# Substitutions in a minibinder against a DUF3060 protein

The target is a DUF3060 domain-containing protein from Sphingomonadaceae.

Target sequence: MMLICTVLATATLSGASAAQTTFEGAGQESRLDCDGGEAHITGASNRITVDGPCELLSVEGAGNIVSVDLSAKSAIRVVGSSNRITWRAPEKARPRISSTGAGNSIRRAQ

Starting binder sequence: SSEEVEVSVRDGIVELRIGGEVVRAPASSRPIRVVVRALLSGELSEEQRESTGRALLEFLRRAAAAAQQ

Predicted complex (target, then binder):
């Protein structure tokens, strides 16, 4: 009886990349986990809680409310209008912040 | 009660009607297109449509000011 051994070569040609969590929605409430990587949120009128630590939070759209836990070295990028971001980070760490558009609010929690 | 919000896209131009105002601007950036898609999705509550529409209004006014219309 011949044993047929099929070796499935799974080629992962991508280099190491940060973990990415993506969300797209409208009027949704959800919880995400960066797991040390990036969170990308796109949409309108969403309420998102992002567990960290996150190296990057990216928000695109309008009227999103986002709470995020950041790593010691991190960035926040917001593009849109009337997005409200509340962040926290270890000790005295502060993210690099880029905000484009109108009426966006990016504030440290507490 | 919430104000009526109407949005449409024709030939790459977004038209927003809210609170008696009409604004037209190119769908020139991804955030504009994302918000328009949300308004057209039917997934927003009446209150969310009004707040999202006002946020879009602000963004479109900036887009119109930056572009020659």
């Amino acid at each position: 009886m011949m044993l047929i051994c099929t070796v499935l070569a799974t080629a992962t040609l991508s280099g190491a990349s940060a973990a990415q969590t993506t969300f797209e929605g409208a009027g949704q409430e959800s919880r995400l986990d960066c797991d040390g990587g990036e969170a990308h949120i796109t949409g309108a009128s969403n309420r998102i809680t992002v567990d960290g630590p996150c190296e990057l939070l990216s928000v695109e759209g309008a009227g999103n409310i986002v709470s995020v836990d950041l790593s010691a070295k991190s960035a926040i990028r917001v593009v849109g209008s009337s997005n409200r971001i509340t962040w926290r980070a270890p000790e005295k760490a502060r993210p690099r912040i880029s905000s484009t558009g109108a009426g966006n609010s990016i504030r440290r929690a507490q | 009660s919430s104000e009526e919000v109407e949005v449409s896209v024709r030939d790459g131009i977004v038209e927003l009607r809210i609170g008696g105002e009409v604004v037209r601007a190119p769908a020139s950036s991804r955030p504009i297109r994302v918000v328009v898609r949300a308004l057209l999705s039917g997934e927003l509550s009446e209150e969310q449509r009004e707040s999202t529409g006002r946020a879009l209004l602000e963004f479109l006014r900036r887009a119109a000011a930056a572009a020659q219309q």

All structures here were computed, and each effect on binding is a prediction drawn from the modelled interface rather than a measurement.

## Trial 1: V to T at position 34, F to N at position 59

In the starting binder, the first baseline, V34 in helix 1 rested against target T42 and G43, while F59 in helix 2 covered target G80, S81 and G101. The variant ranked lower. T34 kept the valine's contacts, but N59 made only a hydrogen bond to target S81, and binder A55 lost its backbone hydrogen bond to that serine. Losing the ring's coverage may have hurt, though the substitutions were not tested separately.

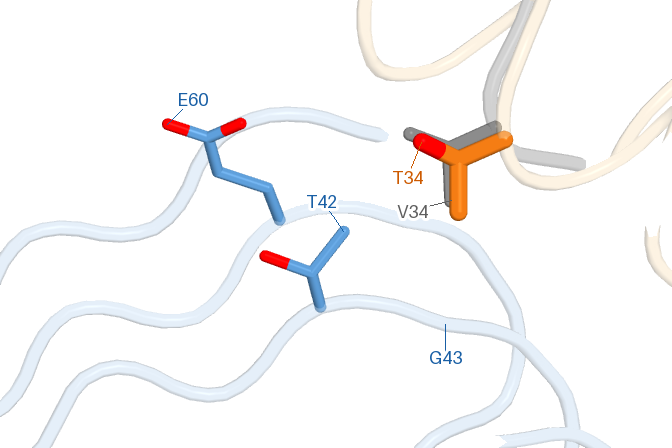
V to T at position 34 near target T42, G43 and E60, with the old side chain gray, the new one orange and target residues blue. Here and below, any dashes link polar atoms that lie close in one sampled model; only those that persist from model to model count as bonds in the text.

## Trial 2: P to Y at position 31

Binder P31, in helix 1, touched target V79. With tyrosine the design ranked about level, and the baseline stayed. Y31 lay against target G61 and G80 instead, and binder E43 reached target A26. However, binder V35 left target G61 and A62, and the A55 hydrogen bond disappeared, so gains and losses may have cancelled.

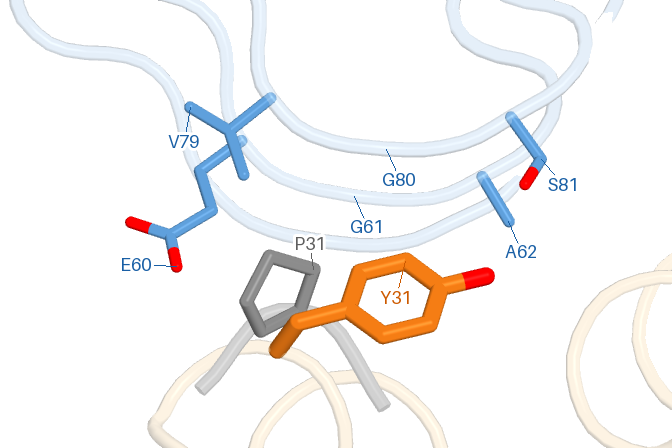
P to Y at position 31, with target E60 to A62 and V79 to S81.

## Trial 3: A to V at position 38, F to T at position 59

Binder A38, in helix 1, only grazed target A26 and A44, while F59 covered the patch around target G80. This pair ranked far lower, and the binder could not be placed reliably. Valine may have crowded a tight gap, or threonine may have been too short to replace the ring.

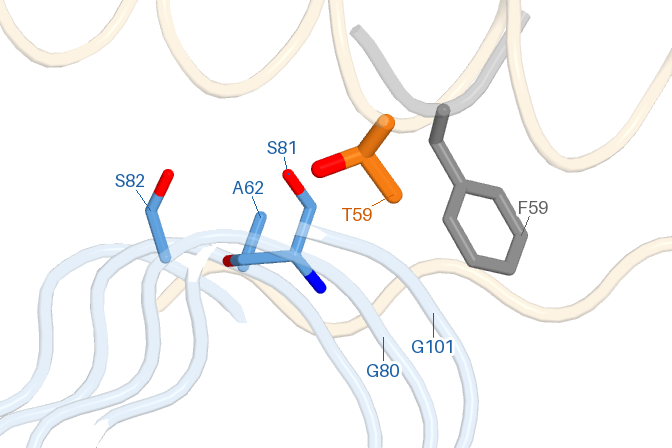
F to T at position 59, laid onto the earlier design's pose, near target G80, S81 and G101.

## Trial 4: L to F at position 44

L44, in a binder loop, leaned on target A26. Phenylalanine ranked lower. It kept that contact and added target G27, so the contacts alone do not explain the drop. A rigid ring may fit this spot less well than leucine does.

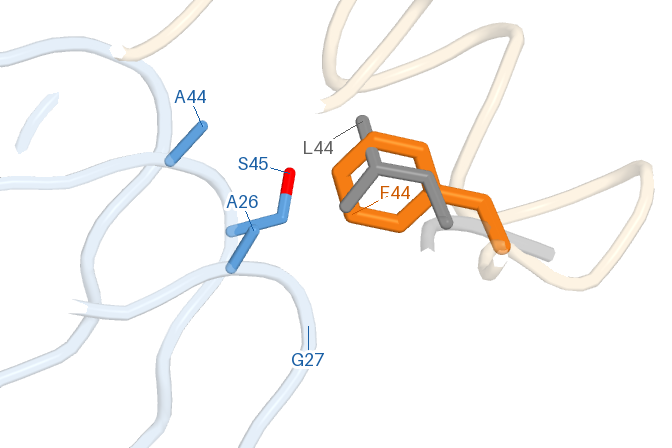
L to F at position 44, beside target A26, G27, A44 and S45.

## Trial 5: V to N at position 34, F to Q at position 59

These substitutions replaced the binder's valine over target T42 and G43 and its ring over target G80, S81 and G101. The result ranked lower, with an uncertain binding arrangement. Amides are costly to bury without hydrogen-bond partners, which could have mattered at either site.

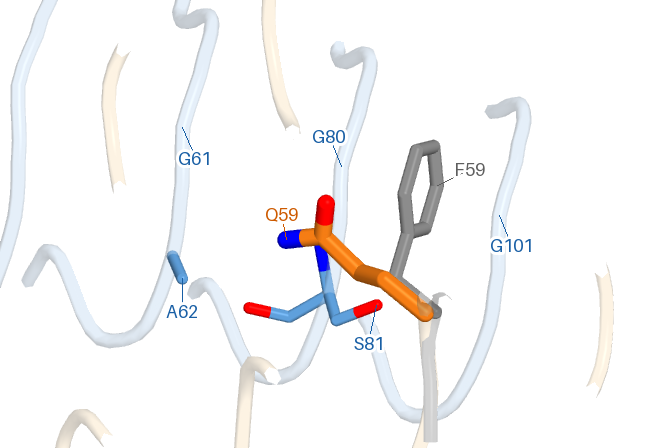
F to Q at position 59, near target G80, S81 and G101.

## Trial 6: Q to H at position 48, F to N at position 59

Binder Q48, in helix 2, lay against target S45, and F59 spanned the target's G80 and G101. The design ranked far lower and had no dependable placement. N59 had also appeared in the milder loss of trial 1, which suggests that H48 added a cost, although the different partner substitutions blur the comparison.

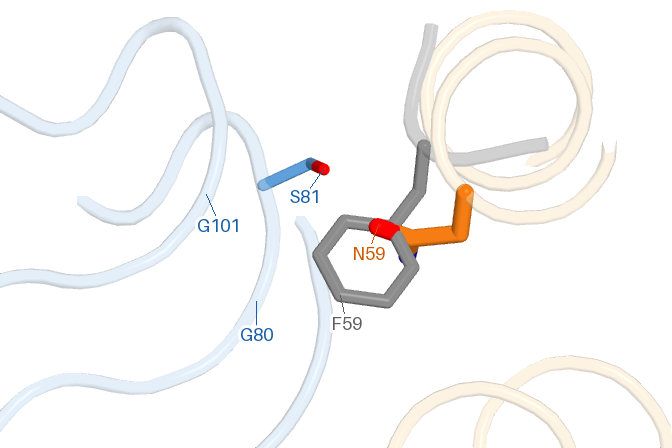
F to N at position 59, with target G80, S81 and G101.

## Trial 7: R to K at position 37, F to Y at position 59

Binder R37, in helix 1, formed a salt bridge with target E24, and F59 sat on target G80, S81 and G101. The variant ranked higher and became the baseline, carrying both substitutions forward. K37 kept the salt bridge, Y59 kept the ring's contacts, and binder R62 gained a hydrogen bond to the backbone of target G101.

Glycine has no side chain, so a glycine-rich surface exposes backbone on which a ring can lie flat. Tyrosine preserved that chemistry, as lysine preserved the positive charge, but neither can be credited alone.

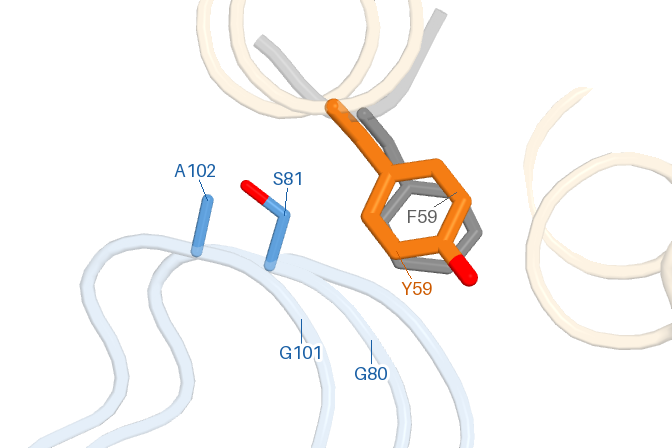
F to Y at position 59, over target G80, S81, G101 and A102.

## Trial 8: V to H at position 35

Binder V35, in helix 1, fitted against target G61 and A62. Histidine ranked far lower. The binder shifted, with H35 touching target G80 and S81 and hydrogen-bonding to the serine. Binder Q48 and Y59 gained hydrogen bonds, but L44 left target A26 and T52 lost its bond to target S45. The larger side chain probably did not fit the valine's space, and the new bonds did not compensate.

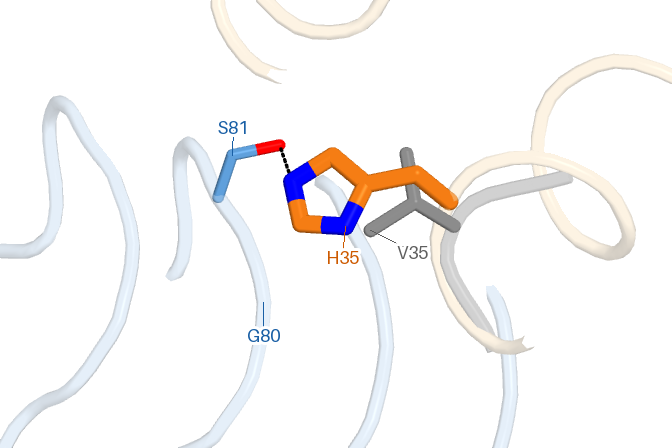
V to H at position 35, with the old binder laid onto the new pose, near target G80 and S81.

## Trial 9: A to N at position 55

Binder A55, in helix 2, sat against target S81 and made a backbone hydrogen bond to it. The substitution ranked lower. N55 kept that bond and added one to target S82, but its side chain now lay against S82 instead of S81, and binder R62 lost its bond to target G101. A small residue may let this helix settle closer.

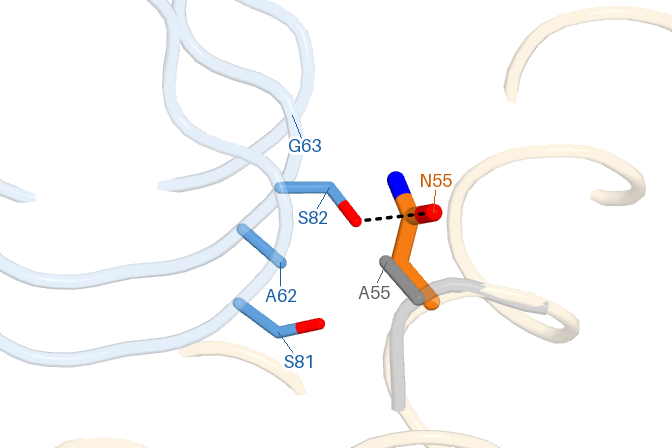
A to N at position 55, among target A62, G63, S81 and S82.

## Trial 10: Q to M at position 48, T to D at position 52

Both old residues met target S45 from helix 2, Q48 by resting on it and T52 through a hydrogen bond. Their replacement ranked far lower, leaving the modelled complex in doubt. Aspartate cannot normally donate a hydrogen bond as threonine can, and its charge may have been hard to bury, but methionine could share the blame.

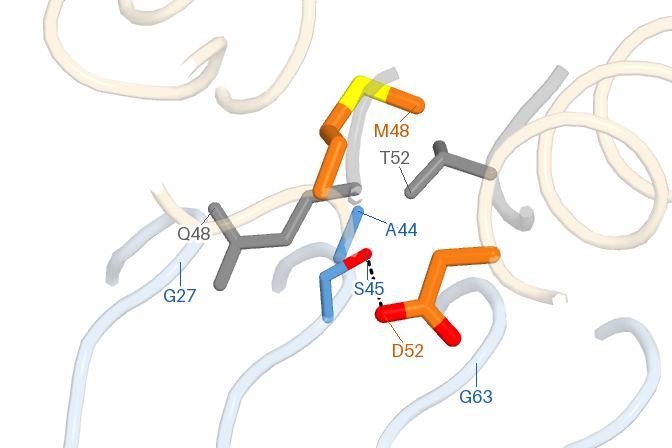
Q to M at position 48 and T to D at position 52, near target G27, A44, S45 and G63.

## Trial 11: E to Q at position 58, R to A at position 62

Binder E58 and R62, in helix 2, both touched target A102, and R62 also hydrogen-bonded to the backbone of target G101. Together the substitutions ranked higher and entered the baseline. Q58 stayed on A102 and gained hydrogen bonds to target S81 and S82, while A62 only brushed A102. A neutral amide can both donate and accept hydrogen bonds, which plausibly suited the serines. The arginine's bond was dispensable in this pairing, though the separate effects remain unknown.

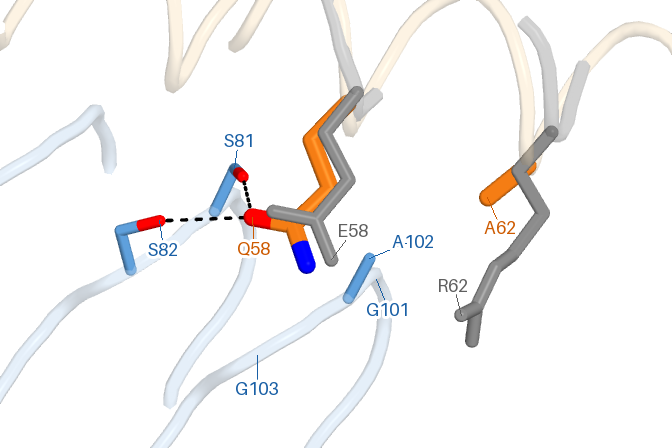
E to Q at position 58 and R to A at position 62, beside target S81, S82 and G101 to G103.

## Trial 12: A to Y at position 55, Q to F at position 58

Binder A55 lay close against target S81, and Q58 hydrogen-bonded to target S81 and S82. With two aromatic residues, the design ranked far lower and no trustworthy complex emerged. Tyrosine probably crowded the alanine's site, consistent with trial 9, while phenylalanine could not make the glutamine's side-chain bonds.

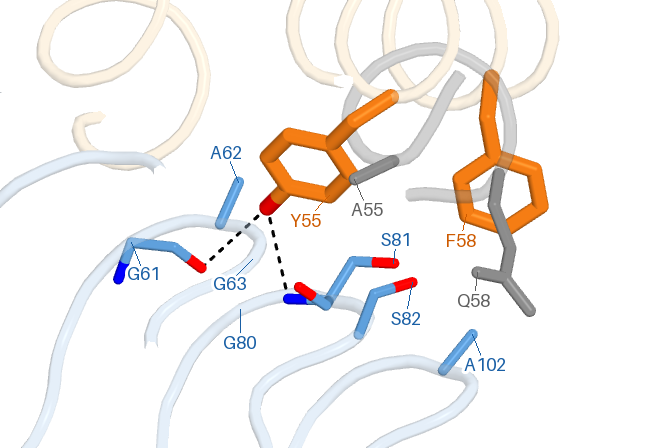
A to Y at position 55 and Q to F at position 58, around target A62, S81, S82 and A102.

## Trial 13: V to A at position 34, V to F at position 35

The binder's adjacent valines covered target T42 and G43, and G61 and A62, respectively. This variant ranked far lower, and its position on the target was unresolved. Excess bulk at 35 would agree with trial 8, though alanine at 34 may also have left a gap.

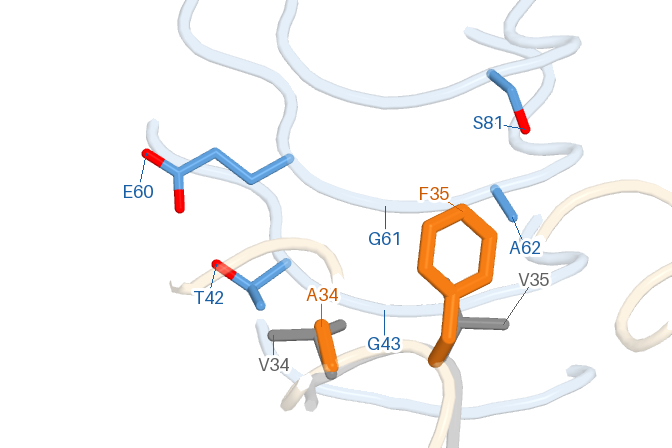
V to A at position 34 and V to F at position 35, facing target T42, G43, G61 and A62.

## Trial 14: K to P at position 37, L to M at position 44

Binder K37 paired with target E24, and L44 touched target A26. The combination ranked far lower. P37 made no consistent contact, while M44 touched target A26 and A44. Binder P31 slid from target V79 to G61, and V35 moved from target G61 and A62 to A44. Proline removed the charge and probably distorted helix 1, although the methionine's part was not isolated.

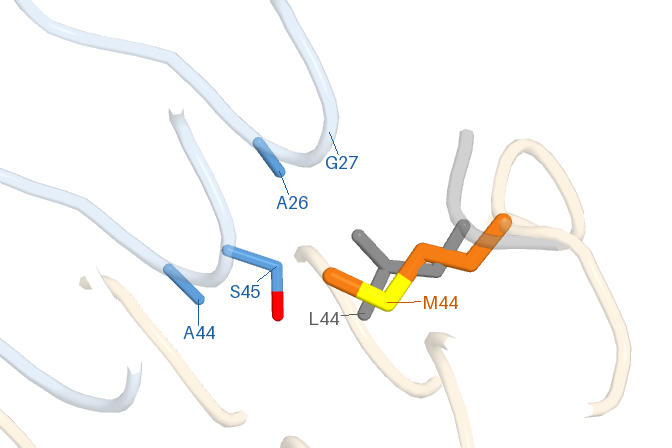
L to M at position 44, near target A26, G27, A44 and S45.

## Trial 15: R to H at position 30, S to L at position 41

In helix 1, binder R30 formed a salt bridge with target E60, and S41 lightly touched target A26. The design ranked far lower. H30 scarcely reached target T42 and E60, and L41 found no lasting contact. Binder K37 also lost its salt bridge, and A55 loosened from target S81. Histidine is shorter than arginine and mostly neutral, and the loss of both charge pairs is a likely explanation, whichever substitution contributed more.

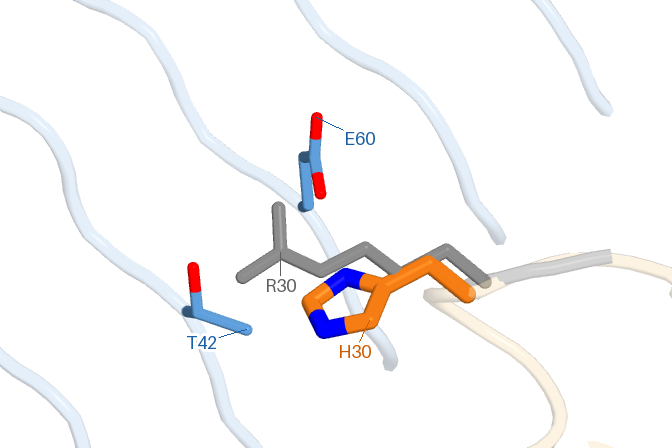
R to H at position 30, with target T42 and E60.

## Trial 16: Q to Y at position 48

Binder Q48 rested on target S45. Tyrosine here ranked far lower. Its ring met target G27 instead, binder V35 picked up target A44, and A55 no longer sat snugly against target S81. Giving up the S45 contact may have unsettled helix 2.

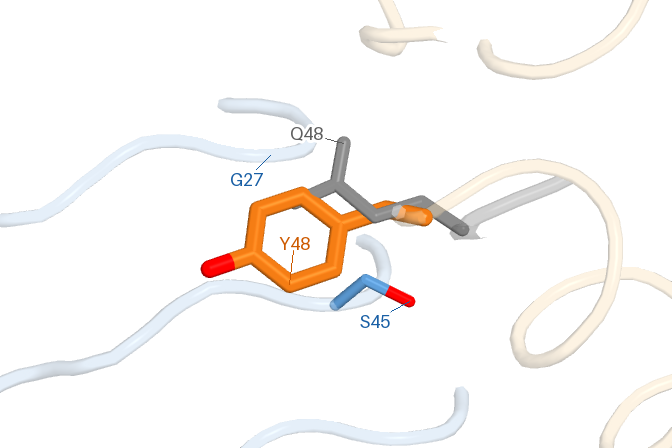
Q to Y at position 48, beside target G27 and S45.

## Trial 17: L to I at position 44

Binder L44 contacted target A26 from its loop. Its isomer ranked far lower. I44 still touched A26, and binder R30 gained a hydrogen bond to target T42, while A55 loosened from target S81. These small changes hardly explain so large a drop. Isoleucine branches nearer the backbone and may have strained the loop, suggesting, with trial 4, that leucine's shape mattered.

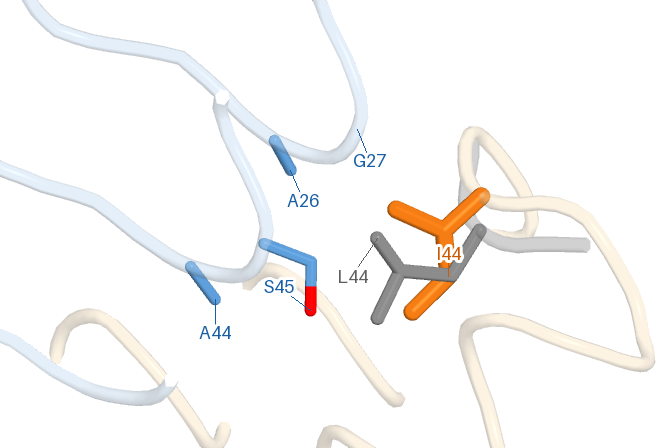
L to I at position 44, with target A26, G27, A44 and S45.

## Trial 18: P to M at position 31

Binder P31 had target V79 as its only contact. Methionine ranked higher and joined the baseline. M31 spread across target E60, G61, V79 and G80 and made a backbone hydrogen bond to E60, while binder T52 gained contact with target A44. Replacing proline frees a backbone NH, but tyrosine did that too without a gain. The likelier advantage was a flexible chain that filled the site without displacing binder V35.

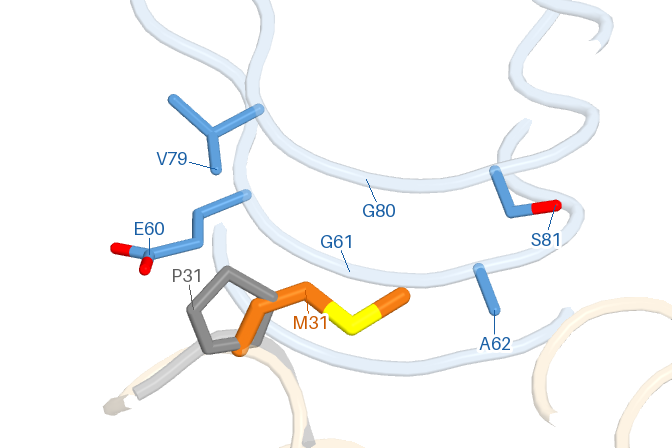
P to M at position 31, against target E60, G61, V79 and G80.

## Trial 19: V to M at position 35

Binder V35 still nestled against target G61 and A62. This substitution ranked far lower, with no convincing placement of the binder. Methionine is hydrophobic like valine but longer, so, as with histidine and phenylalanine, size was the probable obstacle.

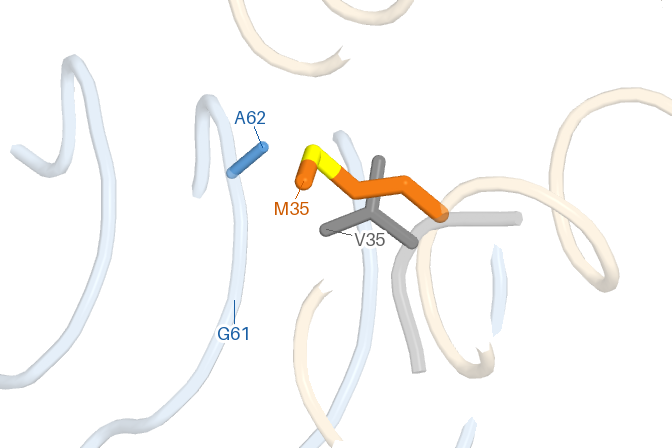
V to M at position 35, facing target G61 and A62.

## The final design

The best design came from trial 18. It ranked far higher than the start, with a confidently predicted interface, and carried M31, K37, Q58, Y59 and A62.

Final binder sequence: SSEEVEVSVRDGIVELRIGGEVVRAPASSRMIRVVVKALLSGELSEEQRESTGRALLQYLRAAAAAAQQ

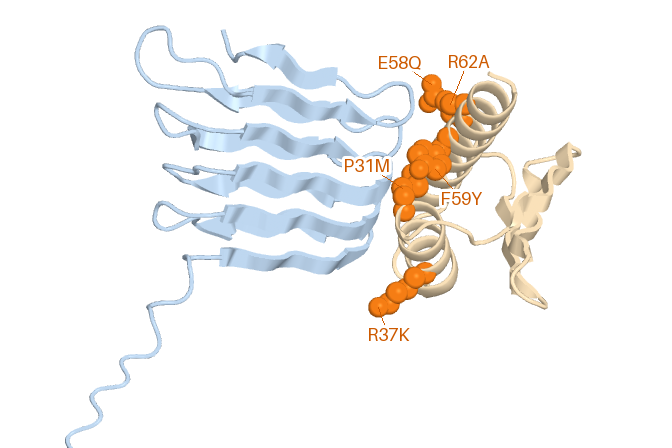
The whole final complex, with the target pale blue, the binder pale orange and the side chains that differ from the start as orange spheres.

## What this target wants from a binder

The predictions favor a close fit to a target face rich in glycine, alanine and serine. On helix 1, they favor positive side chains at 30 and 37, opposite target E60 and E24, and a flexible methionine at 31 reaching V79 and G80. Compact valines suit 34 and 35, over target T42, G43, G61 and A62. In the loop, leucine at 44 fits target A26 best among the residues tried.

On helix 2, the predictions favor Q48 and T52 beside target S45, a small alanine at 55 against target S81, and an aromatic ring at 59 over target G80, S81 and G101. Glutamine at 58 meets target S81 and S82, and was favored together with alanine at 62.

They argue against extra bulk at binder positions 35 and 55, rings at 48, and replacing leucine at 44. With less certainty, because these substitutions came in pairs, they also disfavor nonaromatic polar residues at 59, aspartate at 52 and loss of either salt bridge. Added contacts and hydrogen bonds were not enough to improve predicted binding when the existing fit was disturbed.